Engineer: The surface this binder covers is a mostly helical face of an HTH araC/xylS-type domain-containing protein from Marinobacter sp. C1S70, mixing hydrophobic and charged side chains.

The target is: MPLKGSPAPKSEANLEFLVARTRCHRKPGNLEADETAMQVRELIMSQPGRPCNTENIARRLDISPRTLRQHLASAGTSFRELRNEIRESFATLYLKDTNVPLESISEKLGFSDQAGFTKAYRSWTGTTPGDVRRQARSKK

The starting minibinder, 63 residues long, is: SRSRREFKEVIFIARPLLKEIKENGGGKSEEVIKKIEEFLKELAKESPYLARLVKQFLKWILQ

In silico complex, binder last:
């Protein structure tokens, strides 16, 4: 965040830093299993509130559901973990960086009600959406 | 894990961009939108994948 701790980072220098940082962290080799995880993550992010399952994703990637599960396991993850990771990340950003109501966040992420969202978020992070928002606002 | 680290990078990049958008007209400033688009083009030269993820994330959050 520095765009960031300062009130003024509209500068191209900050954006250039982010690009340069990406270059330093990128490693090209040995990522075949990771490529599948990358593709799954991209597909989930294109429709984060829409239900999807392993079979739908496997069909879009033109592989069997078994192959998909094997590739994700080799990458140290699963479809459920990737989806939860993405939903948690969207939720946390909405909570900390916007004023979108909790009910609306729940709806955007595909939960049938706010109680279900709260239970899932607590399962993922160990805390509640309300506490995260309160804490983020009190730190200003 | 490596997968979790990569996604954390998406959030690390997206949060400053979202803040820039919100502080400059909430997505209504053509100048800010153009700067964000130019940034994403530069990011895509380093990682087309990361640029697509950041763009998808911003698009979804701002709708």
């Amino acid at each position: 965040m520095p765009l960031k701790g300062s009130p003024a980072p509209k500068s191209e220098a900050n954006l250039e830093f982010l690009v340069a940082r990406t270059r330093c962290h990128r490693k090209p080799g040995n990522l075949e299993a990771d490529e599948t995880a990358m593709q799954v993550r991209e597909l989930i992010m294109s429709q984060p509130g829409r239900p999807c399952n392993t079979e739908n994703i496997a069909r879009r990637l033109d592989i069997s559901p078994r192959t998909l599960r094997q590739h994700l396991a080799s990458a140290g993850t699963s479809f459920r973990e990737l989806r939860n990771e993405i939903r948690e990340s969207f939720a946390t950003l909405y909570l900390k960086d916007t004023n979108v109501p909790l009910e609306s966040i729940s709806e955007k992420l595909g939960f049938s009600d706010q109680a279900g969202f709260t239970k899932a978020y607590r399962s993922w992070t160990g805390t509640t959406p309300g506490d995260v928002r309160r804490q983020a606002r009190s730190k200003k | 894990s490596r997968s979790r680290r990569e996604f954390k990078e998406v959030i690390f990049i997206a949060r400053p961009l979202l803040k820039e958008i919100k502080e400059n007209g909430g997505g209504k400033s053509e100048e800010v939108i153009k700067k964000i688009e130019e940034f994403l083009k530069e990011l895509a030269k380093e990682s087309p994948y990361l640029a697509r993820l950041v763009k998808q994330f911003l698009k979804w959050i701002l709708q």

Analyst: Every structure and outcome here is a prediction, and none reflects a measured affinity. Each step mutates the binder's best version so far, the current lead.

Engineer: What happens with F39H and L53F?

Analyst: F39 in helix 2 rests on target L15 and V19, and L53 in helix 3 on target E42 and M45. The modelled interface deteriorates. The binder cannot be placed reliably, so lost hydrophobic contact at 39 and crowding at 53 are only possibilities.

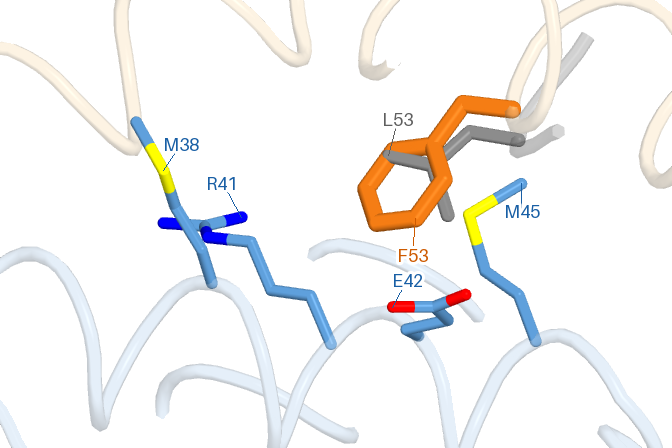
L53F is shown near target M38, R41, E42 and M45, with the old side chain gray, the new one orange and target residues blue. The close-ups each come from a single predicted structure, whose polar contacts are dashed; the text goes by what most predictions agree on, which may be fewer bonds.

Engineer: And S47D?

Analyst: This loop serine lies against target R26. With aspartate, the modelled interface deteriorates. An acid beside arginine sounds attractive, but no dependable pose emerges to explain the result.

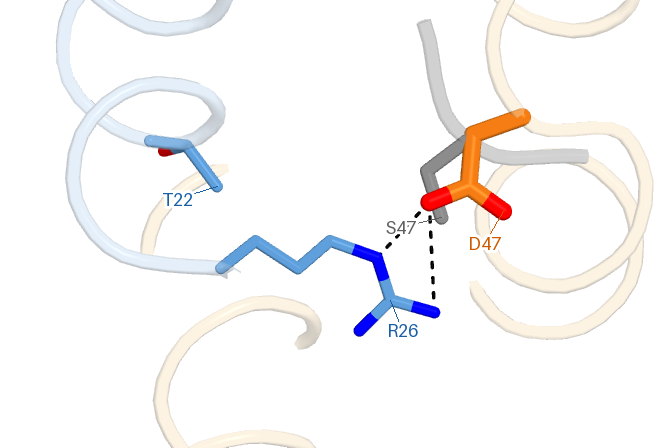
S47D is shown beside target T22 and R26.

Engineer: How about E20Y with W60F?

Analyst: E20 in helix 1 grazes target P9, while W60 in helix 3 sits among target P48, Y94, K108 and L109. The modelled interface holds level, so the starting design stays. Y20 brushes target S11, and F60 keeps the same neighbours while meeting target F90, suggesting that a smaller ring can serve here.

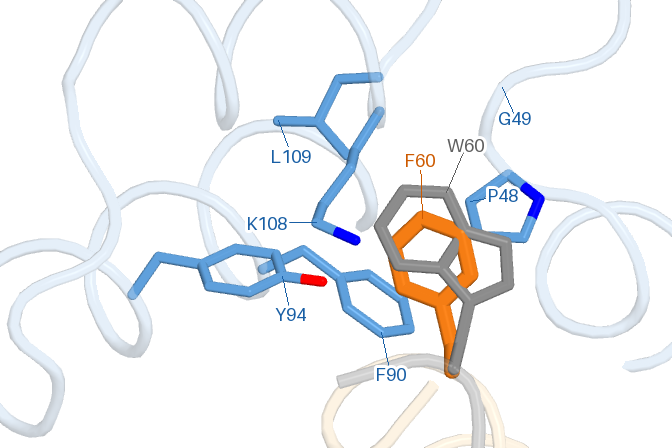
W60F is shown among target P48, F90, Y94, K108 and L109.

Engineer: What do F12E and K22Q do?

Analyst: In helix 1, F12 leans on target L18 and R21, and K22 hydrogen-bonds to the backbone of target D97. The modelled interface improves, and both mutations are kept. Q22 preserves that bond, while E12 forms a salt bridge with R21. Charge pairing may help, though neither mutation is tested alone.

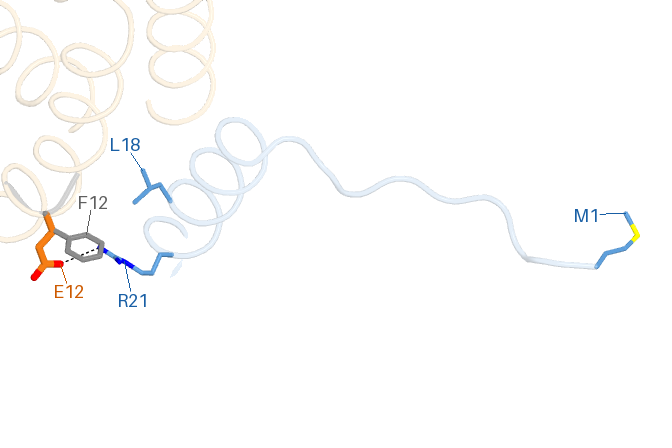
F12E is shown with target M1, L18 and R21.

Engineer: The next step pairs Q56K with W60F.

Analyst: Q56 in helix 3 touches target S46, and W60 occupies the site around target F90 and Y94. The pair improves the modelled interface and joins the current lead. K56 lies against target E42 and hydrogen-bonds to S46, while F60 makes a backbone hydrogen bond to Y94. Elsewhere, binder R2 gains a salt bridge with target D34. Since W60F was part of a neutral pair earlier, lysine near an acid is the likelier contributor.

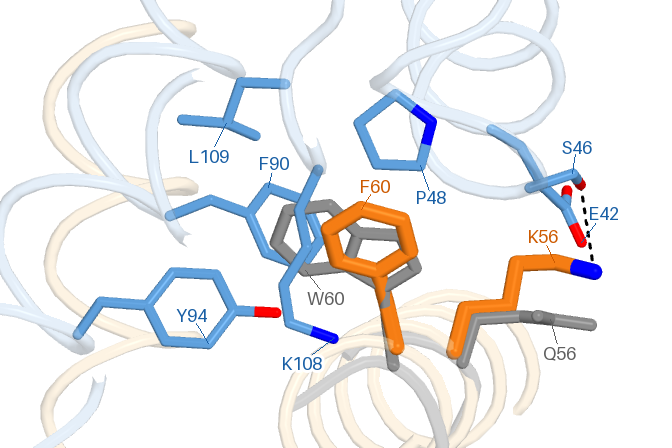
W60F and Q56K are shown with target E42, S46, P48, F90 and Y94.

Engineer: What about Q22Y?

Analyst: Q22 holds the hydrogen bond to the backbone of target D97. Here the modelled interface deteriorates. Tyrosine instead contacts target T98 and hydrogen-bonds to target N99, and binder R2 loses its salt bridge. The new contacts apparently fail to repay those lost.

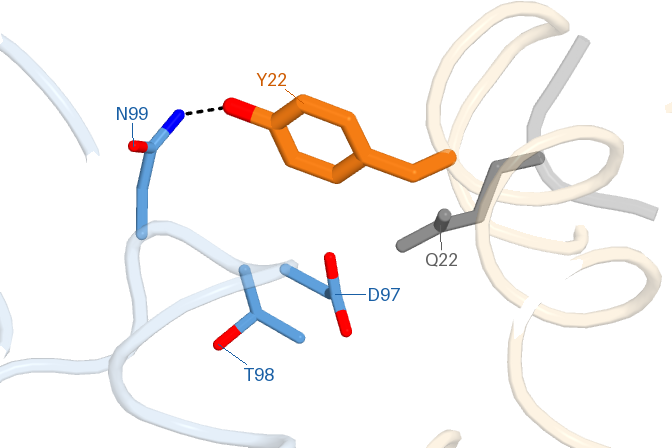
Q22Y is shown near target D97, T98 and N99.

Engineer: And E6T together with F7Y?

Analyst: In helix 1, E6 forms a salt bridge with target R41, and F7 nestles among target R41, M45, E85 and I86. The modelled interface deteriorates sharply, leaving no trustworthy pose. Losing the charge pair while adding a hydroxyl nearby may be costly, but this step cannot separate the two.

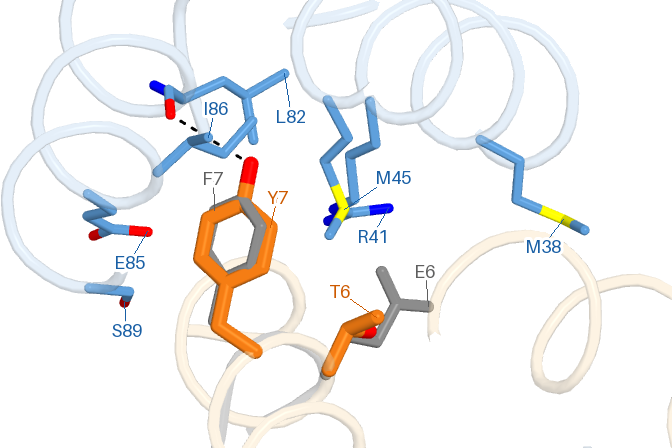
F7Y and E6T are shown with target R41, M45, E85, I86 and S89.

Engineer: What comes of K35V and I61Y?

Analyst: K35 in helix 2 skims target L3 and K4, while I61 in helix 3 fits against target F90, L93 and Y94. A large deterioration of the modelled interface follows. V35 just reaches target L15, Y61 loses F90, and the binder shifts, parting its L18 from target L93. Tyrosine may be too bulky or polar for this hydrophobic patch, though K35V could share the blame.

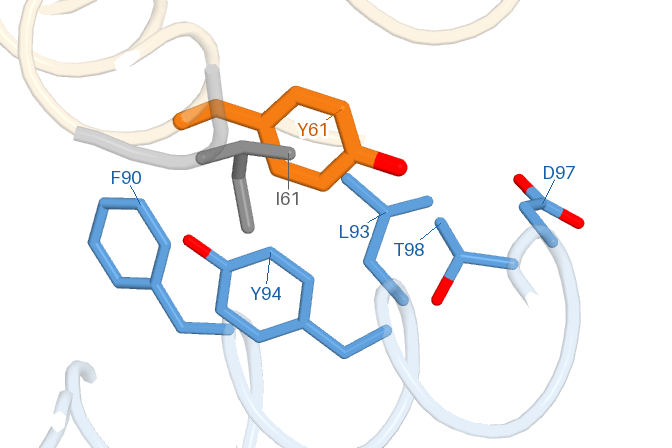
I61Y is shown against target F90, L93 and Y94.

Engineer: How do I11V, P16N and K55R fare?

Analyst: I11 in helix 1 contacts target S89 and L93. P16 in that helix and K55 in helix 3 have no lasting partners. The modelled interface improves, and all three carry forward. V11 only grazes S89, N16 brushes target L18, and R55 stays free, while binder K56 gains target M45. Removing proline may regularize helix 1, but the contacts offer no clear explanation.

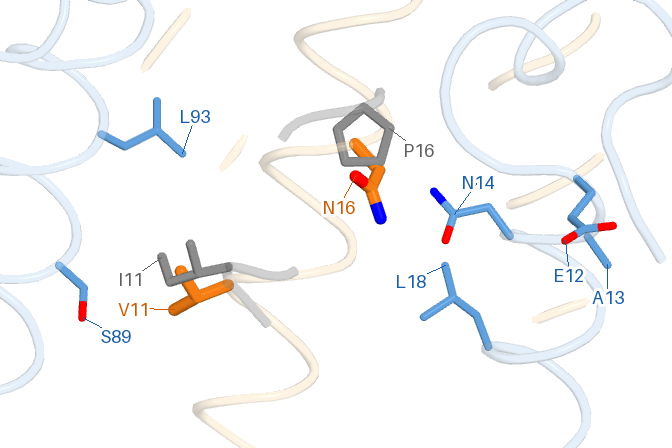
I11V and P16N are shown with target N14, L18, S89 and L93.

Engineer: What does K8M do?

Analyst: K8 in helix 1 makes no consistent target contact. The modelled interface is essentially unchanged, so lysine stays. Methionine scarcely reaches target E85, probably too little to matter.

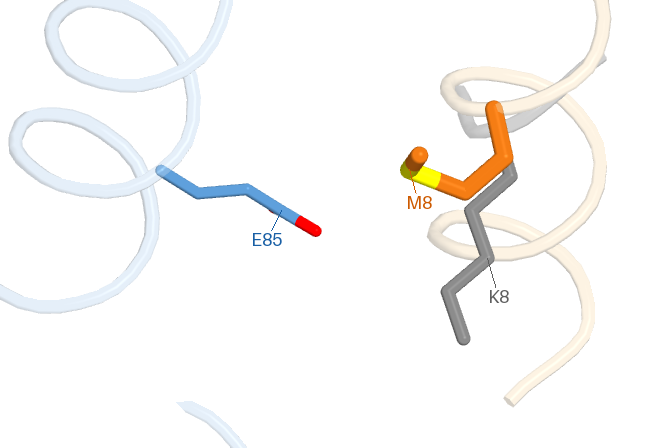
K8M is shown beside target E85.

Engineer: And E9R, S29R and K35I?

Analyst: E9 in helix 1 lightly touches target R21 and T22, loop residue S29 has no regular partner, and K35 skims target L3. The modelled interface neither improves nor deteriorates, and none is kept. No new side chain engages the target steadily, which suggests these positions are peripheral.

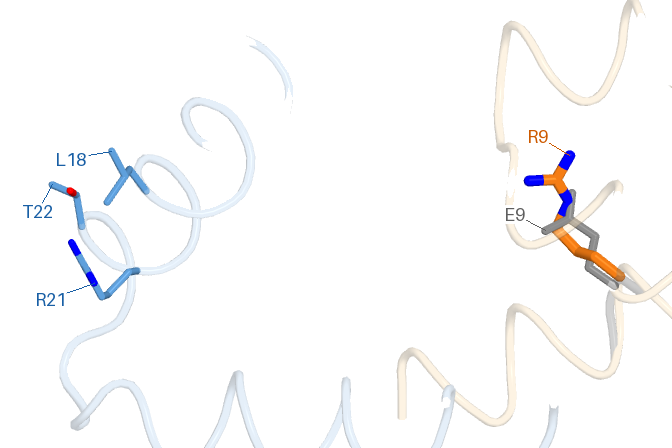
E9R is shown near target L18, R21 and T22.

Engineer: What about N16V?

Analyst: N16 has only a glancing contact with target L18. The modelled interface stays about level, and asparagine remains. Valine settles against that leucine, but binder F7 loses target E85, so gains and losses may cancel.

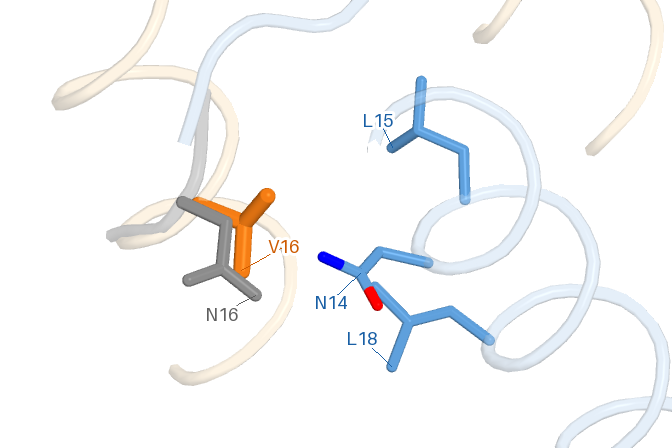
N16V is shown with target N14, L15 and L18.

Engineer: This step combines E12K, L18Y and Y49W.

Analyst: In the current lead, E12 no longer has a steady partner. Binder L18 in helix 1 rests on target L93, and Y49 in helix 3 lies on target M38 and hydrogen-bonds to its backbone. There is no real change in the modelled interface, so the set is dropped. K12 is unengaged, Y18 moves to target D97 and T98, and W49 keeps both M38 interactions and adds target R41. Tolerating a charge reversal suggests that the earlier salt bridge from position 12 is dispensable.

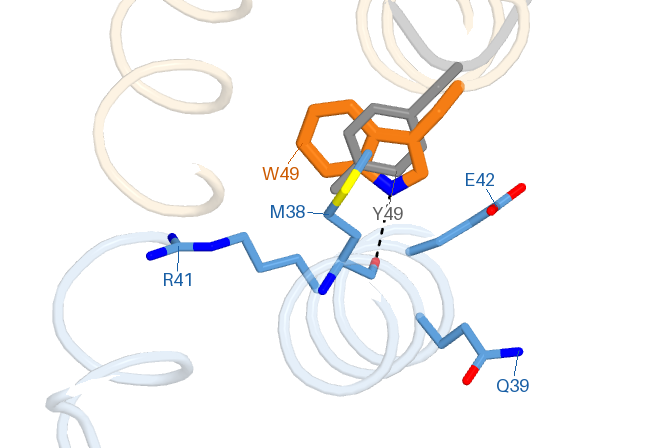
Y49W is shown with target M38, Q39, R41 and E42.

Engineer: What happens with R15H?

Analyst: R15 in helix 1 forms a salt bridge with target D97. The modelled interface improves, and histidine enters the current lead. It hydrogen-bonds to D97, and the pose shifts, bringing binder L18 onto D97 and Y49 onto target E42, while binder Q22 loses its hydrogen bond. The shorter side chain may let the helices seat better.

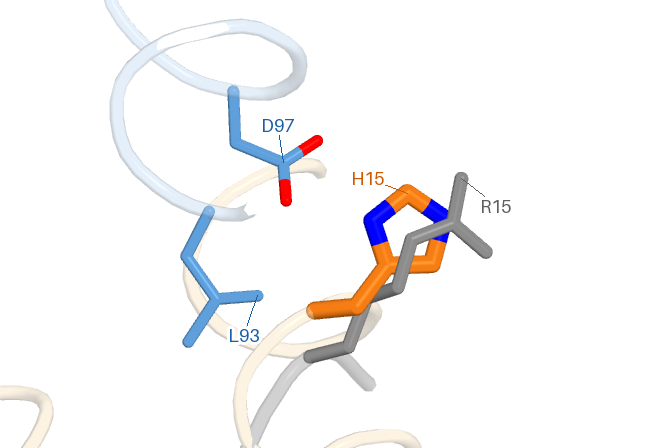
R15H is shown beside target L93 and D97.

Engineer: And A14Y with R52Y?

Analyst: A14 in helix 1 just reaches target L93, and R52 in helix 3 forms a salt bridge with target E42. The modelled interface deteriorates badly, and the binder's placement becomes uncertain. Crowding at 14, the lost charge pair at 52, or both could be responsible.

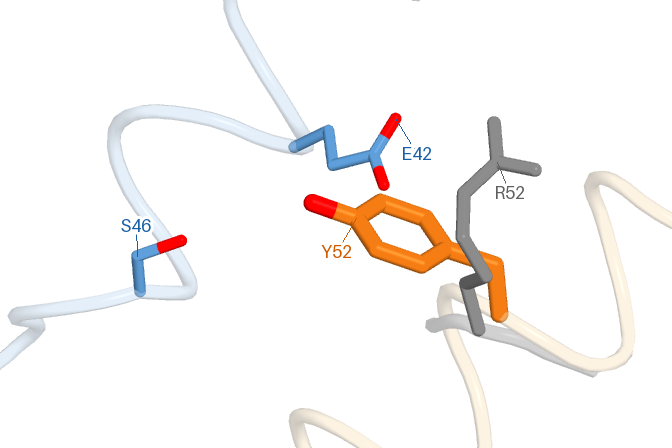
R52Y is shown near target E42 and S46, with the variant laid onto the earlier design's pose.

Engineer: How about F7Y with K8M?

Analyst: F7 sits among target R41, M45, E85, I86 and S89, while K8 remains free. The modelled interface holds steady, and neither is adopted. In a shifted pose, Y7 hydrogen-bonds to S89 and keeps the other contacts, and M8 leans on E85. Tyrosine can evidently fit, which casts suspicion on E6T in the earlier pairing, although the binder has changed since.

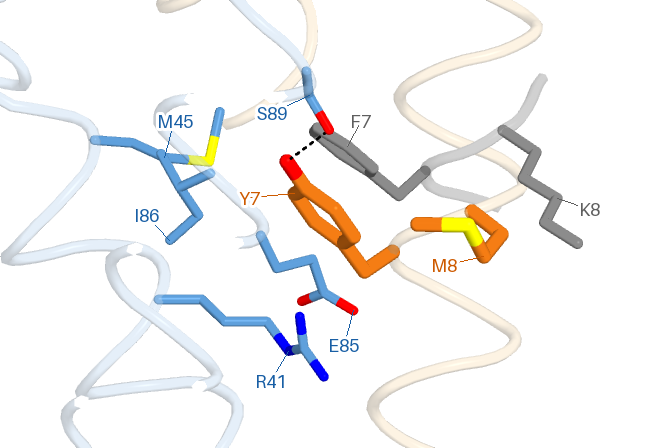
F7Y and K8M are shown with target R41, M45, E85, I86 and S89.

Engineer: And F7Y with A14S?

Analyst: F7 starts with those same neighbours, and A14 at the edge of target L93. Again the modelled interface is about the same, and the current lead stands. The binder shifts, with Y7 hydrogen-bonding to target S89 but leaving target M45, perhaps an even trade. S14, small like alanine, still grazes L93.

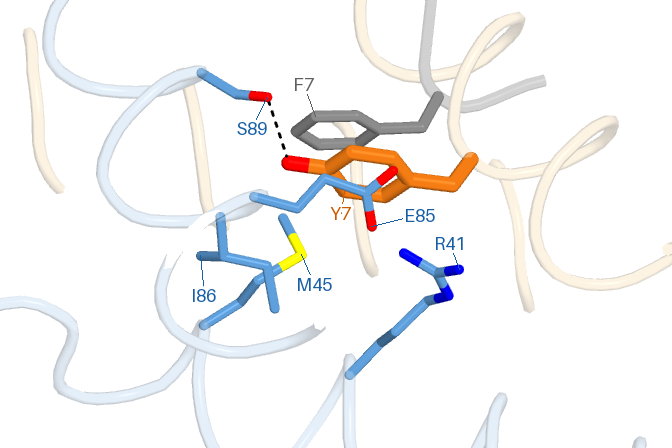
F7Y is shown among target R41, M45, E85, I86 and S89.

Engineer: What about S3P, F7Y and I13V?

Analyst: All lie in helix 1, where S3 hydrogen-bonds to target R41, F7 fills its usual site, and I13 has no stable contact. This combination makes the modelled interface deteriorate. P3 meets target D34 and M38 without that bond, Y7 again bonds to target S89, and V13 touches target L18. The pose shifts, and binder F60 loses target L109. Since F7Y is tolerated in two other pairings, proline is a plausible culprit, though I13V is not excluded.

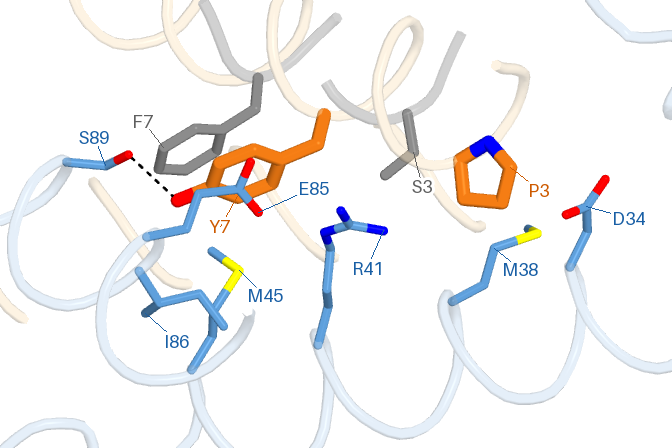
F7Y and S3P are shown with target D34, M38, R41, I86 and S89.

Engineer: What do F57Y and F60Y do?

Analyst: In helix 3, F57 covers target M45, S89, F90 and L93, and F60 contacts target P48, F90, Y94, K108 and L109. The modelled interface deteriorates steeply. Y57 adds a hydrogen bond to S89, and Y60 one to the backbone of K108, but the binder shifts and ring 60 no longer packs against Y94, K108 or L109. Burying hydroxyls probably costs more than these bonds return, though neither mutation is isolated.

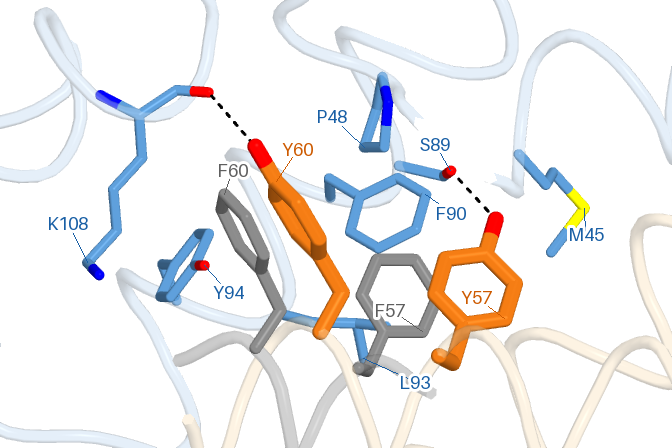
F60Y and F57Y are shown with target M45, P48, S89, F90, L93, Y94 and K108.

Engineer: Which design comes out best overall?

Analyst: The current lead, carrying I11V, F12E, R15H, P16N, K22Q, K55R, Q56K and W60F. Its modelled interface improves greatly on the start and is predicted with confidence.

Its sequence is: SRSRREFKEVVEIAHNLLKEIQENGGGKSEEVIKKIEEFLKELAKESPYLARLVRKFLKFILQ

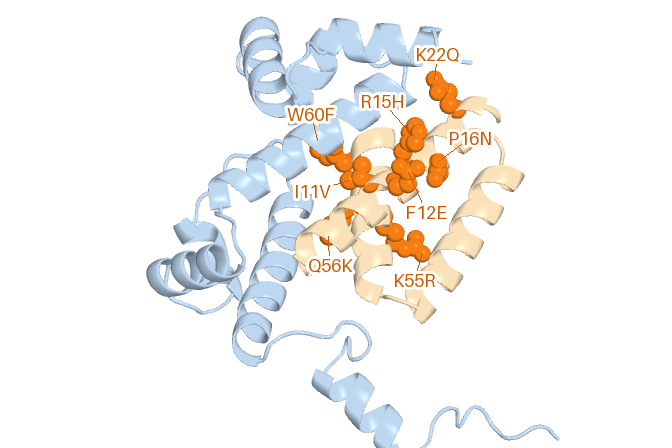
The final complex is shown with the target pale blue, the binder pale orange and side chains that differ from the start as orange spheres.

Engineer: So what does this target want from a binder?

Analyst: The predictions favor a hydrophobic centre on helix 3, with binder L53, F57, F60 and I61 covering target M45, P48, F90, L93, Y94 and L109. Binder position 7 suits an aromatic ring near target R41 and I86, with tyrosine tolerated but no better than phenylalanine. Position 49 suits an aromatic that can donate a hydrogen bond to the backbone of target M38.

Around that centre, they favor matched polar groups: binder S3 at target R41, binder R52 and K56 near target E42 and S46, and binder H15 at target D97, the only gain traced to a single mutation. Binder positions 8, 9, 12 and 29 look permissive.

They argue against tyrosine at binder position 22 and aspartate at 47. From combined mutations, and so less certainly, they also discourage tyrosine at 57, 60 or 61, bulk at 14, and removing the binder's polar partners for target R41 and E42. An added hydrogen bond is not expected to help if it costs the central packing.